Reading a nanobody's grip on an arginine-rich surface

Some protein surfaces ask two things of a binder at once, and this one does. The target is a DUF2695 domain-containing protein from Nocardioides. The patch in question has a greasy hollow formed by leucines, a valine and a phenylalanine, and around it stand several arginines, long side chains that carry positive charge. A binder has to offer something oily to the hollow and something acidic to the arginines, without one spoiling the other. No binder described here has been made or tested: the structures and the binding effects are all computed predictions.

Target sequence: MVEPSESECLLCFLRRAVAGDGCAHTWEHVLRFREARVPRAVGLEQRLLGVGARCDCTVLERGFWPARALWQRDLDTDELTEPTPWPGCAGVGATSARPCAHWVRRTRWDVPSGW

The binder is a nanobody, a single antibody domain that reaches its target with three loops, CDR1, CDR2 and CDR3. Residues are numbered sequentially along each chain.

Starting nanobody: QVQLVESGGGLVQAGGSLRLSCAVSGRIPIGSDMGWFRQAPGKEREFVATINWEDGDTLYADSVKGRFTISRDTAKNMVFLQMNSLKIEDTALYYCAVLDGFPNDGQNLLELVDYWGQGTQVTVSS

This is the structural model for those sequences.
């Protein structure tokens, strides 16, 4: 079972946990993070509904992109792609539910045309 | 609806201190951050500090780290900004704000503000 590290942010943890243990389309991994790192954040699922998430995997699929500076140009297609391998967590405070600096919210404007 | 009223601004000498207050009327949305922003004449409004209403986690602009402290009193529905070691470049109109969308270092926090206060002026003299 994947556990969050001391300075690991919620989103980097979810990326590892979904990749390793899968998603049962529940809040299982989110709740594990909350209990281990931010027990006072009782509204965390409700906040995540606000970014369009409905379960552990949709937090990343619907809520957030890697930060723009991390995207890579594919030399064969000349297109930008998400980073591979993942550069890891930039770190957050011990009791923080914030995404680390490697993440930004998905909006219709976060990946503008021609970027 | 949420209304924000700032107070505590004024004139202070460089090296001095001020404490800003923000009275919140209405219900703060679950999981929101409360924050302070500032705008100097001729400049864009910039982030100063935020605090998560539920867990108290904070985020500071690099220019104020170690000098400013954000805090909240959930029983009184208030947010505070303690400003120490004030510099002339801290002169600005200071705004209280409610933020949503998981504020972090990796994004423009102005885009996350749902509600603004009217602002309170801080003037630092030499």
């Amino acid at each position: 079972m994947v556990e969050p590290s001391e300075s690991e942010c919620l989103l980097c943890f979810l990326r590892r946990a979904v990749a390793g243990d899968g998603c049962a389309h529940t809040w299982e991994h989110v709740l594990r993070f909350r209990e281990a790192r931010v027990p006072r954040a009782v509204g965390l699922e409700q906040r995540l509904l606000g970014v369009g998430a409905r379960c552990d995997c949709t937090v990343l699929e619907r809520g957030f992109w890697p930060a723009r500076a991390l995207w890579q140009r594919d030399l064969d297609t000349d297109e930008l792609t998400e980073p591979t391998p993942w550069p890891g967590c930039a770190g957050v405070g011990a009791t923080s539910a914030r995404p680390c600096a490697h993440w930004v919210r998905r909006t219709r404007w976060d990946v503008p045309s021609g970027w | 609806q949420v209304q924000l009223v700032e107070s505590g601004g004024g004139l202070v000498q460089a090296g001095g201190s001020l404490r800003l207050s923000c009275a919140v009327s209405g219900r703060i949305p679950i999981g929101s951050d409360m924050g302070w922003f500032r705008q100097a004449p001729g400049k864009e409004r910039e982030f100063v500090a935020t605090i998560n209403w539920e867990d108290g986690d904070t985020l500071y602009a690099d220019s104020v780290k170690g000098r400013f402290t954000i805090s909240r009193d959930t029983a009184k529905n208030m947010v505070f900004l303690q400003m120490n070691s004030l510099k002339i470049e801290d002169t600005a109109l200071y705004y209280c704000a409610v933020l949503d969308g998981f504020p972090n270092d990796g994004q423009n926090l102005l885009e996350l503000v749902d509600y603004w206060g009217q602002g309170t002026q801080v003037t630092v003299s030499s």

In the starting model, binder Phe102, in CDR3, fills the hollow, touching target Leu44, Leu48, Val51 and Phe64. In CDR1 and CDR2, binder Asp33 and Asp57 form salt bridges with target Arg98, and Glu54 hydrogen-bonds to the backbone of target Gly43. This is the first running best.

The first mutant is G31K+F102P+G106P. If it is tested, it should come out far behind the running best. Gly31 had given a backbone hydrogen bond to target Arg47, Phe102 had filled the hollow, and Gly106 had sat close to target Ala101 and Val104. The model doesn't place the new residues reliably, so their contacts can't be read. Proline is much smaller than phenylalanine and not aromatic, which may leave the hollow poorly filled, but the three swaps can't be separated.

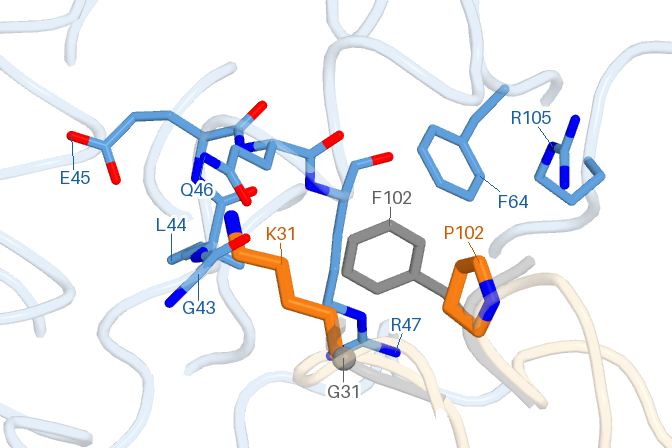
G31K and F102P, old side chains in gray, new ones in orange and target residues in blue, including Leu44, Arg47 and Phe64, with the mutant laid onto the earlier design's pose. The close-ups each come from a single predicted structure, whose polar contacts are dashed; the text counts only contacts that most of the models share.

Next is G101P+F102L+G106A, all in CDR3. What happens to predicted binding with this mutant is that it goes down. Leu102 still touches target Leu48, Phe64 and Pro99, but loses Leu44, Arg47 and Val51. Pro101 now lies against Arg47, and Glu54 and Asp55 gain salt bridges with that same arginine. The smaller side chain in the hollow may cost more than these gains return, though no single swap is isolated.

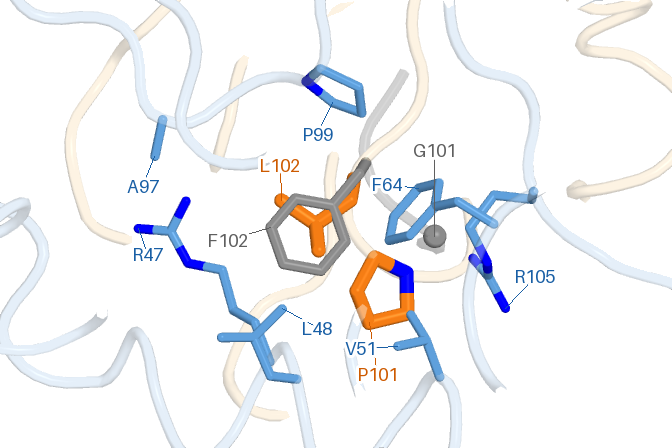
G101P and F102L beside target Arg47, Leu48, Val51 and Phe64.

The next mutant, I51Y+G101E+P103E, touches CDR2 once and CDR3 twice. The sequence containing these swaps is predicted to bind the target much more loosely. Ile51 and Gly101 had only marginal contact with the target, while Pro103 had given a backbone hydrogen bond to target Arg98. None of the three new side chains is placed with confidence. Added acid might have been expected to suit the arginines, so the contacts leave this result unexplained.

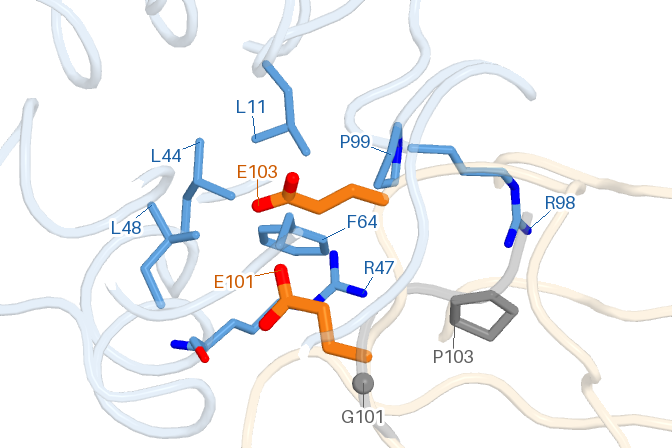
G101E and P103E near target Arg47, Arg98 and Pro99, with the mutant laid onto the earlier design's pose.

F102W puts a larger aromatic ring into the hollow. If this binder is edited by F102W alone, it is predicted to bind the target far less strongly. Trp102 keeps most of the phenylalanine's neighbors and adds target Arg105, but loses Leu44. Elsewhere, Gly31 loses its backbone hydrogen bond to Arg47, and Glu54 loses its bond to the backbone of Gly43. Perhaps the bigger ring fits only by disturbing the other loops.

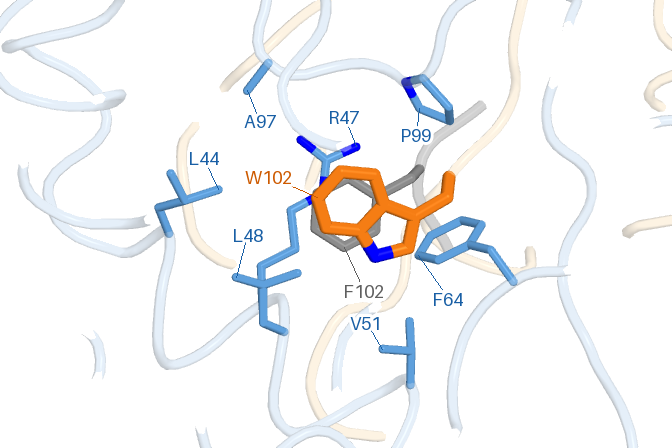
F102W over the hollow lined by target Leu44, Leu48, Val51 and Phe64.

F102W+D105Y+Q107E makes three swaps in CDR3. The predicted outcome is a gain in binding to the target, and all three are carried forward. Here Trp102 touches both Leu44 and Arg105. Asp105 had done little; Tyr105 lies against target Val92, Ser96 and Arg98 and hydrogen-bonds to the backbone of Gly93. Glu107 keeps the old contact with Val104 and adds a salt bridge with Arg108, as an acid near an arginine plausibly would. Since F102W alone is predicted to fail, the tryptophan seems to depend on at least one of its companions, but which one isn't shown.

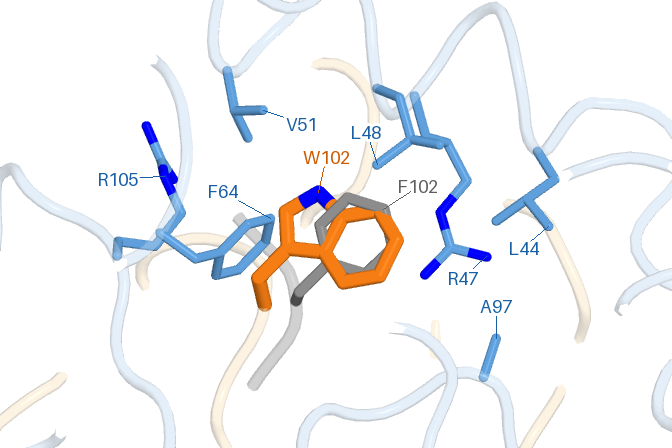
F102W, from the mutant that also carries D105Y and Q107E, beside target Leu44, Leu48, Val51, Phe64 and Arg105.

N52S is a small polar swap in CDR2. If it is tested, it should come out behind the running best. Asn52 had only grazed target Arg47 and Arg98, whereas Ser52 hydrogen-bonds to Arg47 and rests against it. Meanwhile Glu54 loses its hydrogen bond to the backbone of Gly43 and its packing there. The new contact may come at the expense of that neighbor.

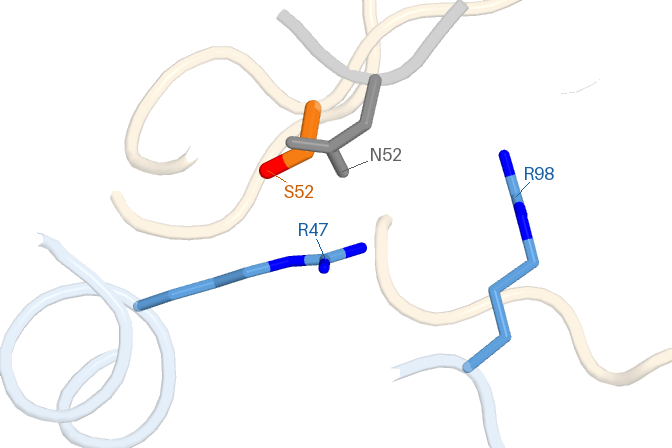
N52S between target Arg47 and Arg98.

W102I returns to the hollow. What happens to predicted binding with W102I is that it goes down. Ile102 still touches target Arg47, Leu48, Val51, Phe64 and Pro99, but Leu44 and Arg105 are lost, and so are Glu54's contacts with Gly43 and Arg47. Isoleucine is oily but smaller and not aromatic, so it probably covers less of the site.

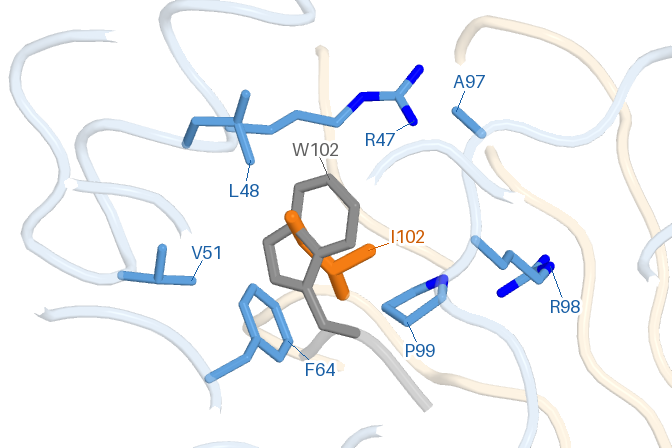
W102I in the hollow, with target Leu48, Val51, Phe64 and Pro99.

D100A removes an acid from CDR3. The sequence containing D100A is predicted to bind the target much more loosely. Asp100 had made salt bridges with target Arg105 and Arg108, and Ala100 has no lasting contact at all. Losing a negative charge that faced two positive ones is the likely reason.

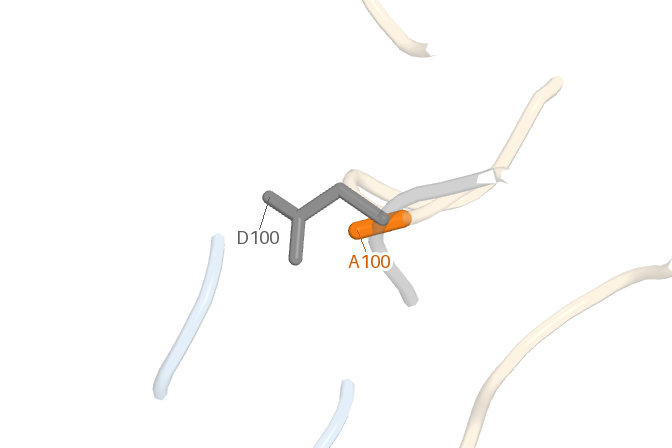
D100A, with the old binder laid onto the new pose and no target residue close enough to be drawn.

N104S trims a polar side chain in CDR3. If this binder is edited by N104S, it is predicted to bind the target more strongly, so Ser104 is carried forward. Like Asn104, it rests against target Pro99 and hydrogen-bonds to the backbone of Trp103. It gives up contact with Cys100, and Tyr105 no longer touches Ser96. These contacts don't explain the gain.

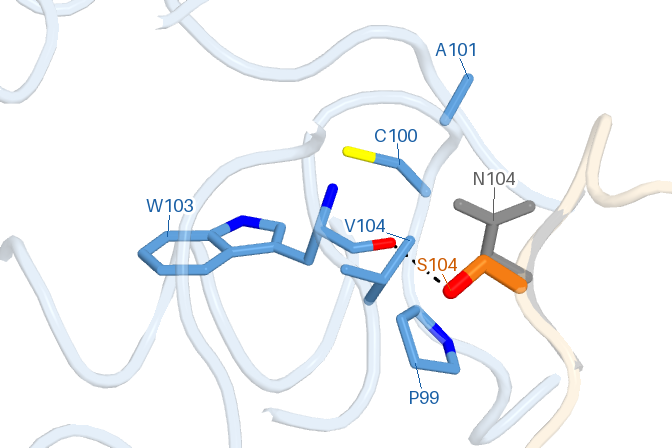
N104S beside target Pro99, Cys100 and Trp103.

L109F changes a CDR3 residue that points at nothing on the target. The predicted outcome of L109F is a gain in binding, and Phe109 is carried forward. Neither the leucine nor the phenylalanine has a steady target contact. Any benefit would have to be indirect, perhaps through the loop's own packing, but the contacts can't confirm it.

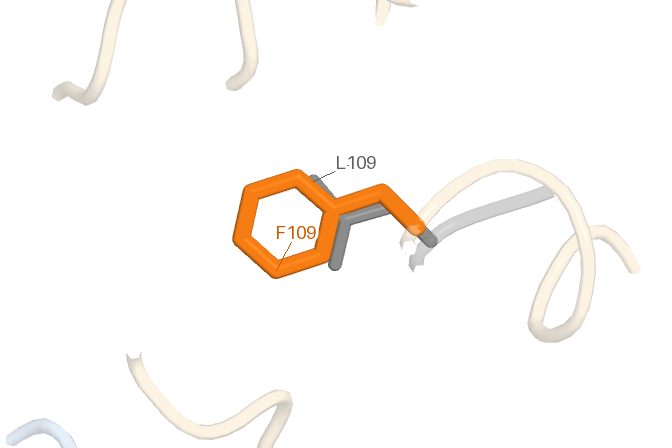
L109F in CDR3, with no target residue close enough to be drawn.

D55S+G101M+Y105D spans CDR2 and CDR3. If this mutant is tested, it should come out far behind the running best. Asp55 had formed a salt bridge with target Arg47, which Ser55 lacks. Met101 keeps the backbone hydrogen bonds to Arg105 and Arg108. Asp105 keeps only the backbone pairing with Pro99, losing the tyrosine's contacts with Val92, Arg98, Cys100 and the backbone of Gly93. Lost charge and lost aromatic surface could both contribute, and their shares are unknown.

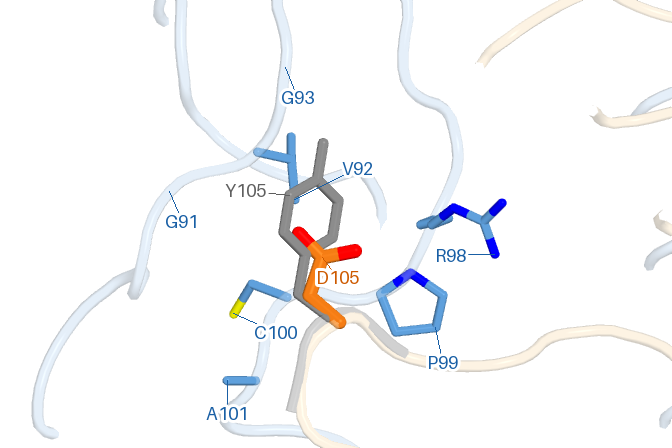
Y105D, from the mutant that also carries D55S and G101M, near target Val92, Gly93, Arg98 and Pro99.

N52I puts an oily side chain at a polar CDR2 position. What happens to predicted binding with N52I is that it goes down sharply. Ile52 lies against target Arg98, but the acids around it rearrange: Asp33 trades its salt bridge with Arg98 for one with Arg47, and Asp55 loses its own with Arg47. As with N52S, a closer contact at position 52 seems to unsettle its neighbors.

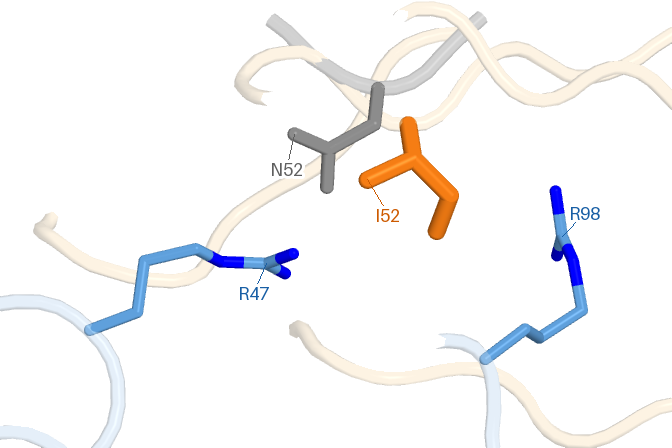
N52I between target Arg47 and Arg98.

S104T adds a methyl group to the serine. The sequence containing S104T is predicted to bind the target much more loosely. Thr104 keeps the hydrogen bond to the backbone of target Trp103 and even gains packing on Trp103 and Val104. But Trp102 loses its hydrogen bond to the backbone of Arg47 and its contact with Val51. The extra bulk may push the loop out of place.

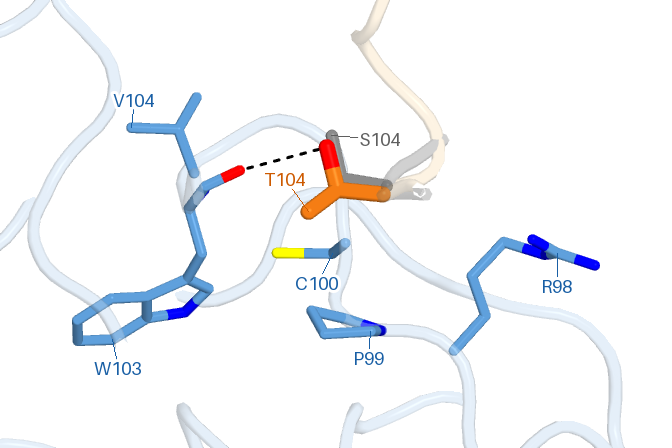
S104T near target Pro99, Trp103 and Val104.

L112Q swaps an oily residue near the end of CDR3 for a polar one. If this binder is edited by L112Q, it is predicted to bind the target far less strongly. Gln112 still rests against target Arg108, as Leu112 did. The visible loss is next door, where Glu107 gives up its salt bridge with Arg108, and that missing charge pair may be the reason.

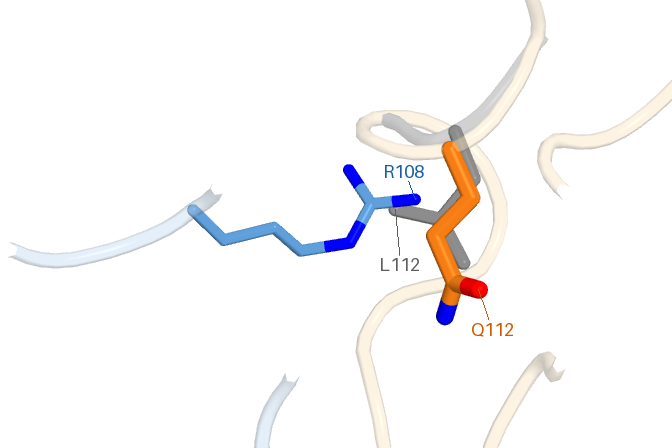
L112Q beside target Arg108.

D57E keeps the negative charge in CDR2 but lengthens the side chain. The predicted outcome of D57E is a large loss of binding to the target. Asp57 had paired with target Arg98 and hydrogen-bonded to Ser96. Glu57 keeps the Ser96 bond but takes its salt bridge to Arg47, and Asp33 loses its own salt bridge with Arg98. The longer acid probably reaches past the arginine that needs it.

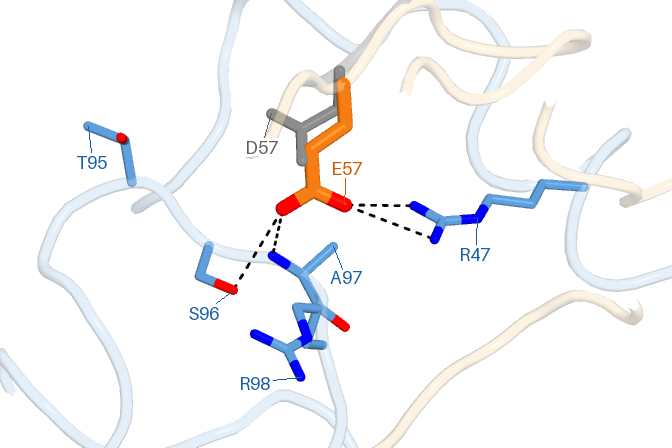
D57E near target Arg47, Ser96, Ala97 and Arg98, with the old binder laid onto the new pose.

S104P replaces the same serine with proline. If S104P is tested, it should come out far behind the running best. Pro104 has only marginal contact with target Pro99 and Trp103, and the hydrogen bond to the backbone of Trp103 is gone. Proline's side chain has no polar group with which to make it, a plausible part of the loss.

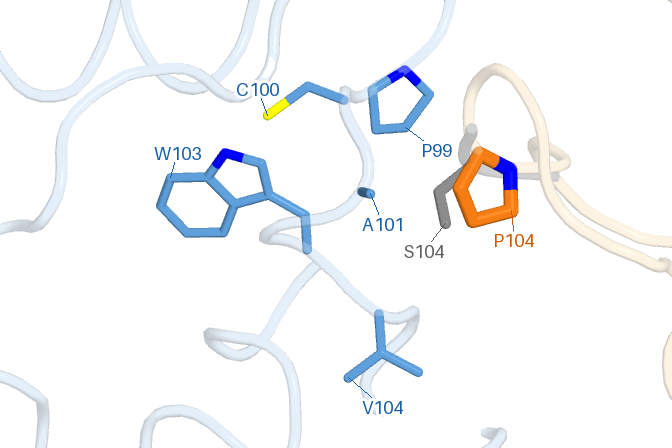
S104P beside target Pro99, Cys100 and Trp103.

T58D+L59K+W102Y combines two CDR2 swaps with one in the hollow. What happens to predicted binding with this mutant is that it goes down sharply. Asp58 and Lys59 make no steady contact, whereas Leu59 had rested against target Arg98. Tyr102 keeps much of the hollow but loses Leu44, Arg105 and the hydrogen bond to the backbone of Arg47. Lysine's positive charge is a poor match for an arginine, but the damage can't be assigned to one swap.

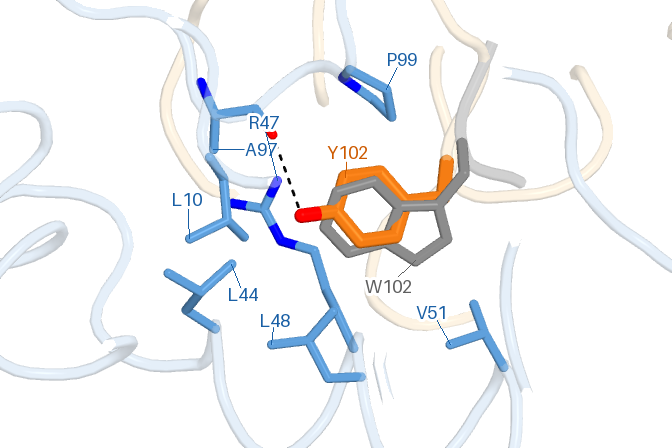
W102Y, from the mutant that also carries T58D and L59K, near target Leu44, Leu48, Val51 and Pro99.

The best design overall is therefore the one reached with L109F. It differs from the start by F102W, N104S, D105Y, Q107E and L109F, and is predicted to bind far better than the start.

Final nanobody: QVQLVESGGGLVQAGGSLRLSCAVSGRIPIGSDMGWFRQAPGKEREFVATINWEDGDTLYADSVKGRFTISRDTAKNMVFLQMNSLKIEDTALYYCAVLDGWPSYGENFLELVDYWGQGTQVTVSS

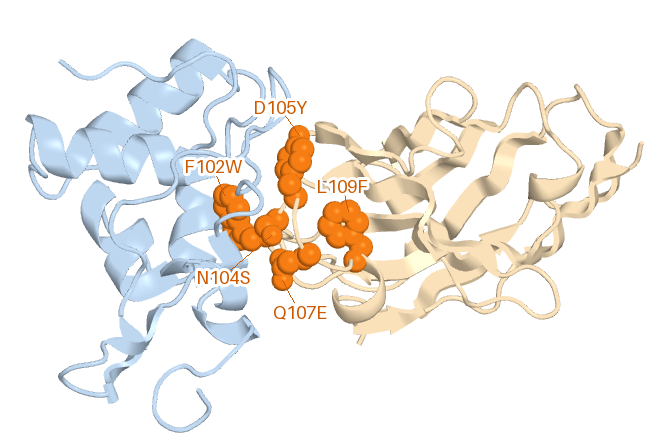
The whole final complex, with the target in pale blue, the binder in pale orange and the side chains that differ from the start as orange spheres.

What does this target want from a binder? The predictions favor a large aromatic side chain at binder position 102, over target Leu44, Leu48, Val51 and Phe64. Tryptophan does best there, but only alongside D105Y and Q107E; isoleucine is predicted to be weaker, and leucine, tyrosine and proline appear only in losing combinations. Around the hollow, the predictions favor acids matched to particular arginines: Asp100 and Glu107 to Arg108, Asp33 and Asp57 to Arg98, Glu54 and Asp55 to Arg47. The evidence is clearest at position 100, where removing the charge is costly, and at 57, where even glutamate is a poor stand-in for aspartate. The case for Asp55 and for Tyr105 is softer, since both were tested only in combinations.

Position 104 favors a small polar residue: serine over asparagine, with threonine and proline both much worse. Position 52 is best left as asparagine, and 112 as leucine. Phenylalanine at 109 helps for reasons the contacts don't show. The things to avoid are extra bulk at 104, tighter contacts at 52 that disturb the neighboring acids and, more tentatively, positive charge facing the arginines. An added contact is not a gain in itself: several mutants here pick up new ones and are still predicted to bind less well, often as neighboring contacts are lost.